# A nanobody against a DUF503 domain-containing protein

The target is a DUF503 domain-containing protein from an Armatimonadota bacterium.

Target sequence: MRPLPGRLLSRPVATVGVLELTFRLEGCRSLKAKRQVLRSLIDRLRHRYEVSVAELEHQDAWDLTTIGVAVISANATLVRRMLDDLVDYADGSTDAELIEVHTELFGAGD

Starting nanobody: QVQLQESGGGLVQAGESLRLSCAASGGTSSIKVMGWFRQAPGKEREFVASITLSRSLIYAMDFVKGRFTISRDNSKNTLYLQMNSLKPEDTAVYYCAARNSGKLDFFPPSWDYWGQGTQVTVSS

Co-folded model of the target and the binder:
Amino acid sequence: MRPLPGRLLSRPVATVGVLELTFRLEGCRSLKAKRQVLRSLIDRLRHRYEVSVAELEHQDAWDLTTIGVAVISANATLVRRMLDDLVDYADGSTDAELIEVHTELFGAGD
Amino acid sequence: QVQLQESGGGLVQAGESLRLSCAASGGTSSIKVMGWFRQAPGKEREFVASITLSRSLIYAMDFVKGRFTISRDNSKNTLYLQMNSLKPEDTAVYYCAARNSGKLDFFPPSWDYWGQGTQVTVSS
């Protein structure tokens, strides 16, 4: 914990990467069935990537969900690679069909 | 050999729309993803959106949400980018690109084929 006073105007830049993953759950006919799929996916993402994950939209629909994921690092290249890997993993790791992905990167001073 | 040719760029006023097209020809059976990048003067080429050819999975940057729509006509091997509510910050050369891999990726070096680009200029 060593602040660098000569760097007050150029403090370390954190990069935050955000994904919005939209899945269709074809054949799903209840919120209970959807929640089982969603919980399994969220748990696997948290375990594998140590990221913040939550359902963002479509909480009342049984056949659709949008999940948000956030990751932070001082290394912007690492953030970009983690987001790409996470999308690839999510697309291949669940019975739900990934149909749309949105991404955004945030950096202080970039 | 895969060739990509963009068209549809031009000069428009803020708030107007443009539709970009990209025709793919040559050995296109190996292509699994097509997408759009853009490069503003003095900036790095940046990912805009992509779509997989097998099941039309869309991957897009957040800045296009609600304004740009990526689509394709499989029978014509043509990729489209419908750009609505254009802003001066959308001014850039827009490039069509394609990948032989189905993995989604927004880094330009991971893309196998590139068009020559089409200029989009949005004035206030």

All structures and outcomes here are computed predictions, and real binding may differ.

## CDR3 and the target helix

The binder bearing D105S and F107P is predicted to perform like the starting design, which remains the incumbent, or best design so far. Serine removes a negative charge beside target D84, while proline gives up the phenylalanine's packing against target R80. A gain and a loss may cancel, or both may matter little.

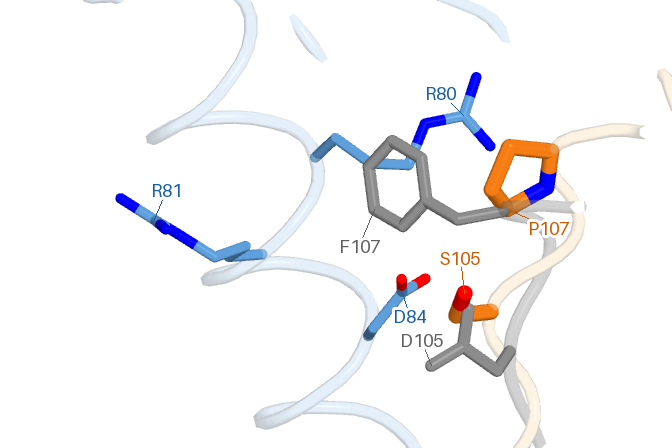
D105S and F107P near target R80, R81 and D84, with old side chains gray, new ones orange and target residues blue. The close-ups each come from a single predicted structure, whose polar contacts are dashed; some don't hold up in repeat predictions, and the text doesn't count them.

With L104V and F106D, the modelled binder falls far below the incumbent. Binder L104 normally rests on target V87, and F106 on target R80 and T103, but the mutant cannot be placed reliably. Shortening one hydrophobic side chain and making another acidic plausibly undermines this packing.

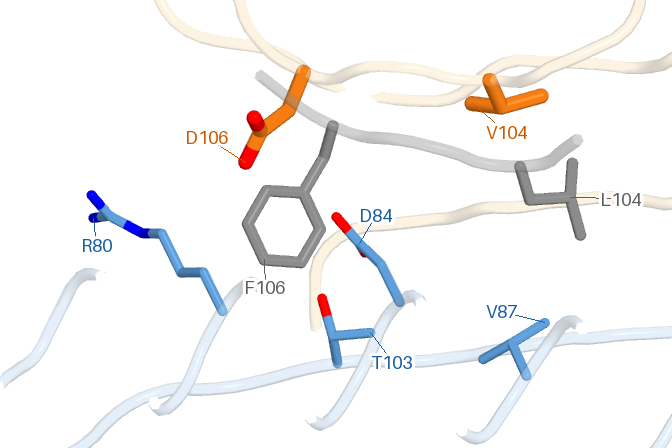
L104V and F106D with target R80, D84, V87 and T103.

## CDR2 and the target strand

Carrying Y59W, the binder is expected to bind better and becomes the incumbent. Tyrosine touches target V101 and T103 and hydrogen-bonds to target D84. Tryptophan keeps those strand contacts, hydrogen-bonds to T103 instead, and lies against D84 and V87 of the target helix. Its larger ring appears better suited to spanning helix and strand.

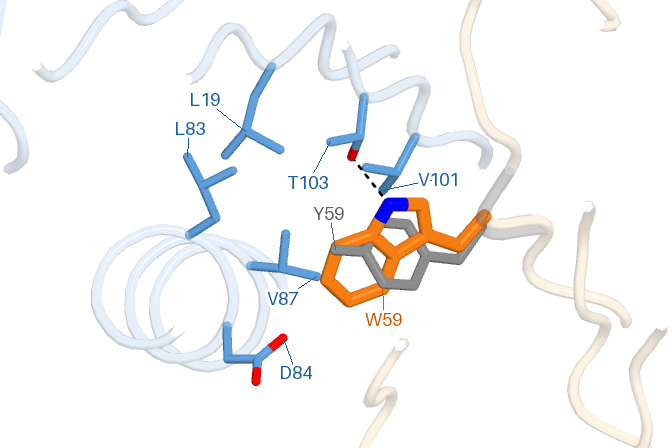
Y59W among target L83, D84, V87, V101 and T103.

The binder bearing L57F is predicted to underperform the incumbent by a wide margin. Leucine sits against target L98 and I99, whereas phenylalanine leaves the complex without a dependable arrangement. The neighboring binder backbone pairs with this target strand, so a bulky ring may prevent the close approach that pairing needs.

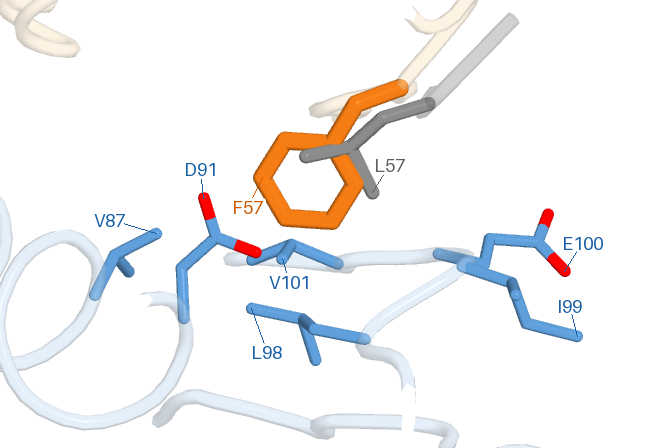
L57F beside target D91, L98, I99 and E100.

Assessed with R55L and F107W, the binder fares far worse in prediction, and its placement is uncertain. Binder R55 forms salt bridges with target D91 and E97 and a hydrogen bond to the backbone of target L98, none of which a leucine side chain can supply. That loss is a likely cause, although tryptophan may also crowd target R80.

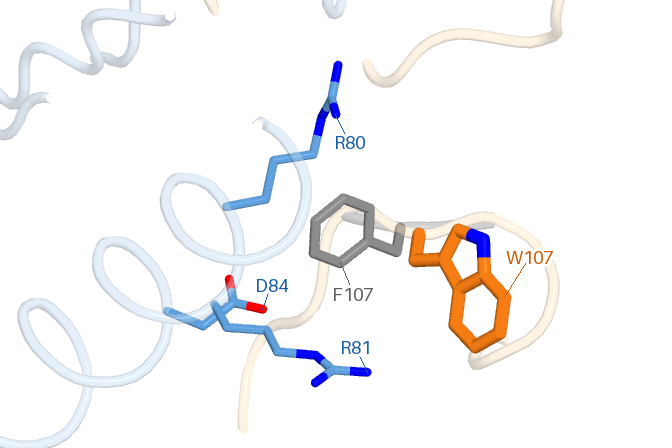
F107W laid onto the earlier design's pose, near target R80, R81 and D84.

Carrying W59Y, K103G and D105S, the binder is expected to bind worse than the incumbent. Tyrosine retains target V87 and V101 but loses D84 and T103. Glycine only grazes target D88, where lysine had packed, and serine scarcely reaches target D84. The thinner contact seems to outweigh any relief of charge repulsion.

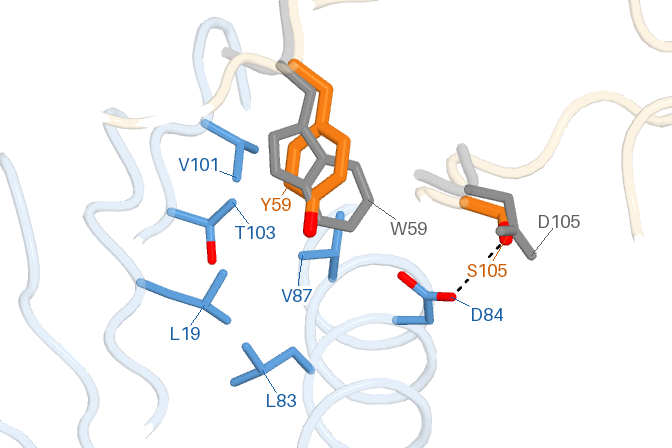
W59Y and D105S with target D84, V87, V101 and T103.

The binder bearing L57F and F107Q is predicted to trail far behind the incumbent, with no convincing complex. The replaced residues had covered target L98 and I99, and target R80, respectively. Since L57F alone suffices for a large loss, little can be learned about glutamine.

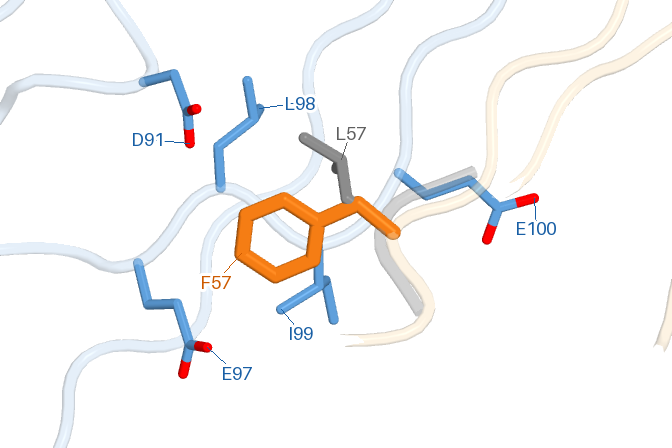
L57F superposed on the earlier design's pose, beside target E97, L98 and I99.

## Strand and helix together

With L57M and F106Y, the modelled binder performs like the incumbent, which stays. Methionine preserves the packing against target L98 and I99, suggesting that a flexible, nonaromatic chain fits here. Residue 106 exchanges packing against target R80 and L83 for a backbone hydrogen bond to target D84.

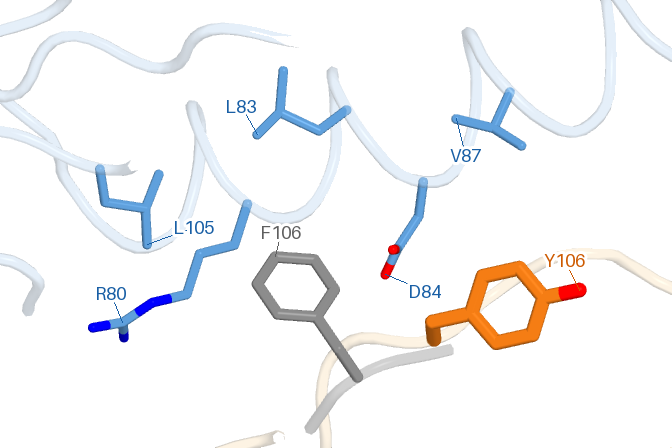
F106Y near target R80, L83, D84 and L105.

Carrying L57I, K103R and F107L, the binder is expected to bind better, and all three mutations pass into the new incumbent. Isoleucine still meets target L98 and I99, leucine still meets target R80, and binder I58 gains a backbone hydrogen bond with target I99. Arginine adds salt bridges to target D84 and D88, where lysine merely leaned on D88. Its broad, charged tip seems well matched to this acidic helix face, though its contribution is not isolated.

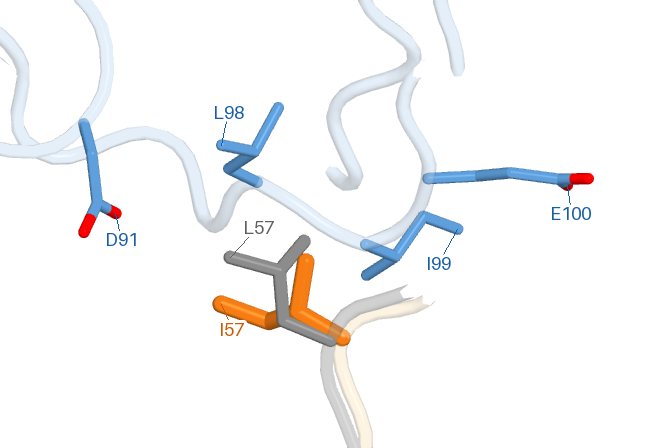
L57I with target D91, L98, I99 and E100.

The binder bearing I58K, R103H and F106Y is predicted to underperform the incumbent severely. Lysine preserves the backbone pairing with target I99 and V101. Tyrosine stays against target R80 and L83 and bonds to the R80 backbone, but loses target D84. Histidine, shorter and mostly neutral, touches target D88 without arginine's salt bridges, which may account for part of the decline.

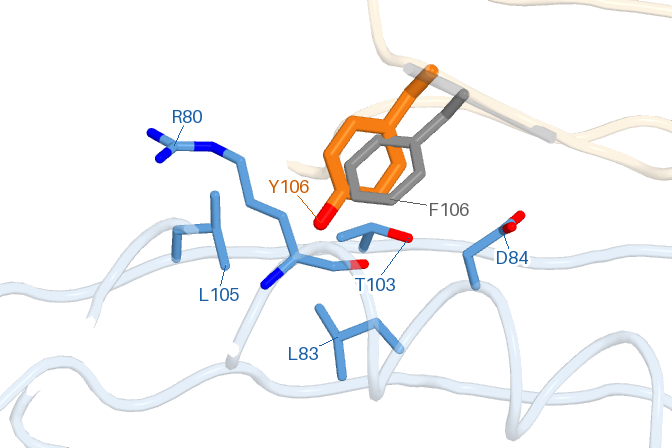
F106Y among target R80, L83, D84, T103 and L105.

Assessed with I57S, D105Y and L107V, the binder falls far short in prediction and finds no reliable orientation. Serine offers little hydrophobic surface to target L98 and I99, tyrosine adds bulk beside target D84, and valine has less reach toward target R80. Any of these could be responsible.

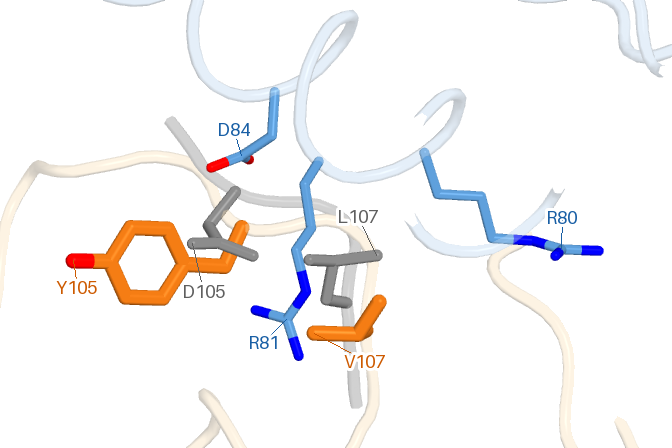
D105Y and L107V laid onto the earlier design's pose, near target R80, R81 and D84.

Carrying I57P and W59Y, the binder is expected to bind far worse than the incumbent, and its position is unresolved. Proline replaces the side chain resting on target L98 and I99 and may distort the adjacent backbone pairing. The tryptophan that hydrogen-bonds to target T103 is removed as well.

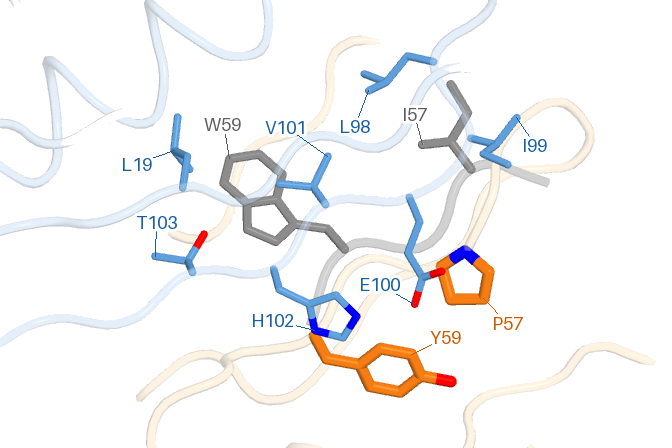
I57P and W59Y superposed on the earlier design's pose, along target L98 to T103.

The binder bearing R103Y and L104I is predicted to perform far below the incumbent. Tyrosine touches target D88 but cannot form salt bridges. Isoleucine leaves target V87 and only brushes target D84, against which binder F106 also stops packing. Charge pairing and hydrophobic fit both appear to suffer.

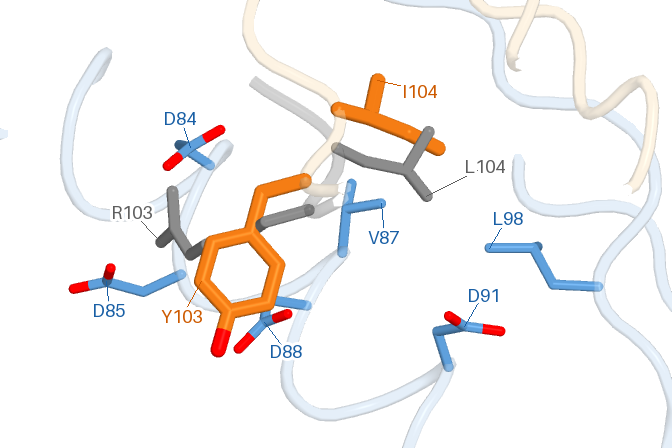
R103Y and L104I facing target D84, V87, D88 and D91.

## CDR3 and binder position 59, around target D84

With G102D, the modelled binder outperforms the incumbent and replaces it. Neither glycine nor aspartate makes a lasting target contact, so local contacts do not explain the gain. Elsewhere, binder D62 no longer lies near the like charge of target E20. An effect on loop shape is possible but conjectural.

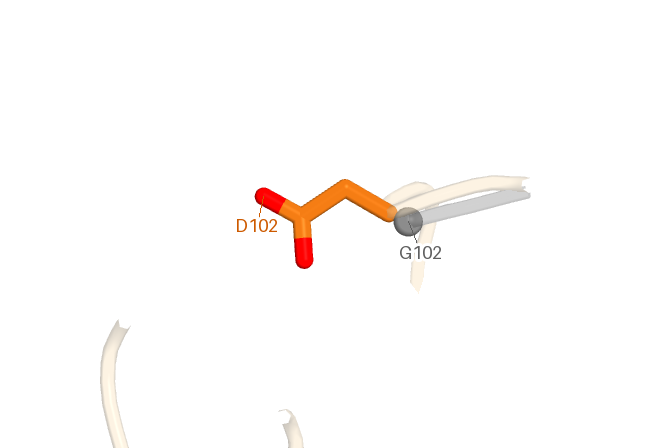
G102D, with no target residue close enough to be drawn.

Carrying W59Y alone, the binder is expected to bind far worse than the incumbent. Tyrosine keeps target V87 and V101 but lacks the hydrogen bond to target T103. Binder R103 also loses its salt bridges to target D84 and D88, and binder M61 leaves target L105. Tryptophan thus seems to help seat the wider interface.

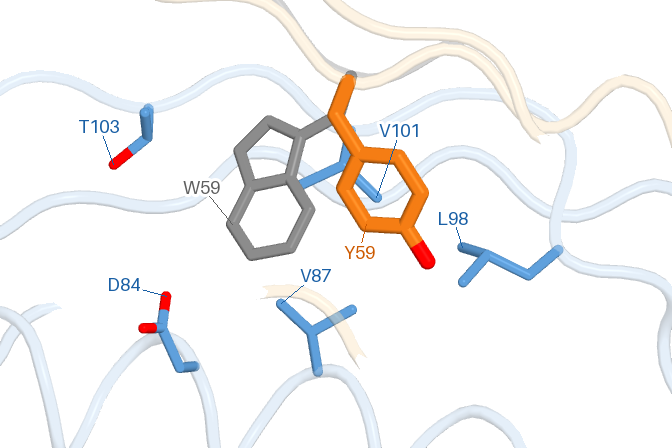
W59Y with target D84, V87, L98, V101 and T103.

The binder bearing D105S and S110N is predicted to outperform the incumbent and takes its place. Serine turns a like-charge encounter with target D84 into a hydrogen bond, while asparagine comes just within reach of that residue. Binder R103 gives up its bridge to D84 but keeps the one to target D88. Relief of repulsion is a plausible explanation, yet D105S is never tested alone, and the earlier mutants containing it bring no gain.

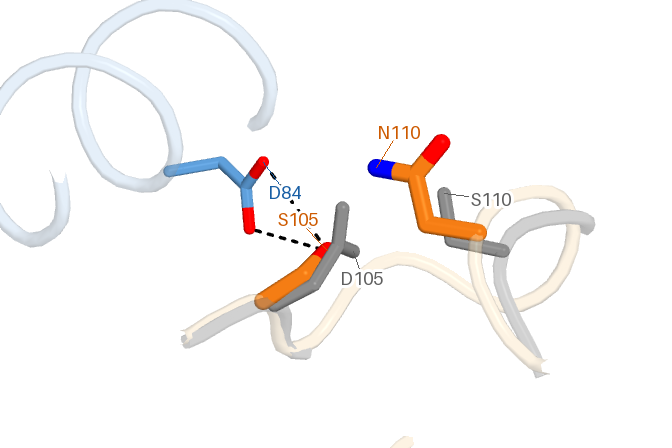
D105S and S110N beside target D84.

Assessed again with W59Y, the binder underperforms this new incumbent in prediction, so tryptophan stays. Tyrosine lies against target V87, V101 and T103, but once more without the hydrogen bond to T103. Binder M61 and L104 lose contact with target L105 and D91, respectively. A new hydrogen bond from binder N110 to target D84 apparently fails to compensate.

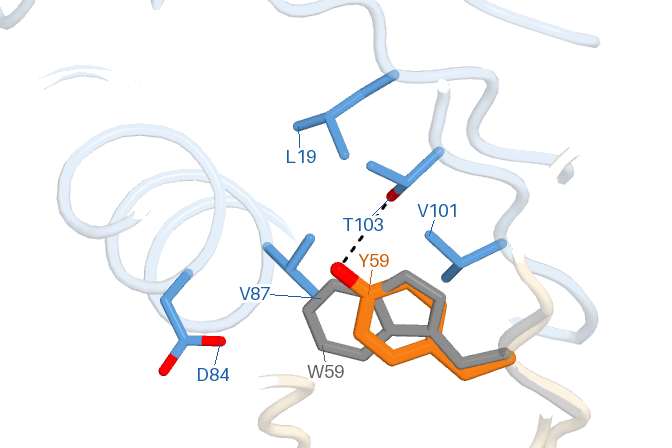
W59Y among target L19, D84, V87, V101 and T103.

## The whole interface

The best design carries L57I, Y59W, G102D, K103R, D105S, F107L and S110N. It is predicted to perform far better than the starting nanobody, with a confidently modelled interface.

Final sequence: QVQLQESGGGLVQAGESLRLSCAASGGTSSIKVMGWFRQAPGKEREFVASITLSRSIIWAMDFVKGRFTISRDNSKNTLYLQMNSLKPEDTAVYYCAARNSDRLSFLPPNWDYWGQGTQVTVSS

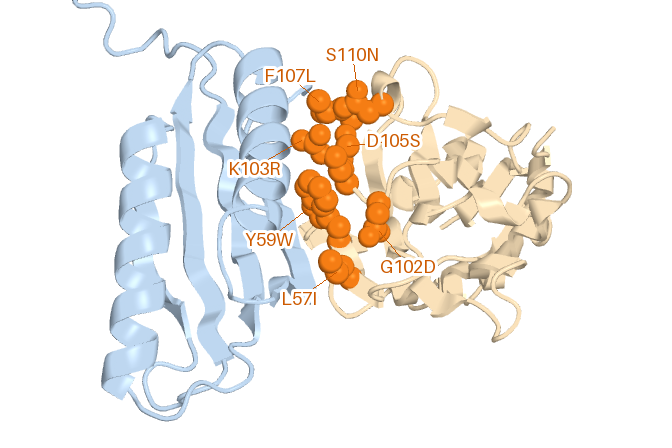
The final complex, with the target pale blue, the binder pale orange and side chains that differ from the start as orange spheres.

Along the target strand, the predictions favor backbone pairing of binder I58, A60 and D62 with target I99, V101 and T103. Binder position 57 suits a medium, nonaromatic hydrophobic side chain, such as isoleucine or leucine. The best-supported preference is tryptophan over tyrosine at 59, touching target V87 and V101 and hydrogen-bonding to target T103.

Along the helix, they favor binder arginines at 55 and 103 opposite target D91 and D88, and hydrophobic binder residues L104, F106 and L107 over target V87, L83 and R80. Serine at 105, together with asparagine at 110, suits the surroundings of target D84. Aspartate at 102 helps without a steady contact.

The predictions argue most directly against phenylalanine at 57 and a return to tyrosine at 59. On the weaker evidence of combined mutations, they also discourage serine or proline at 57, an acid at 106, valine or isoleucine at 104, and the loss of either arginine.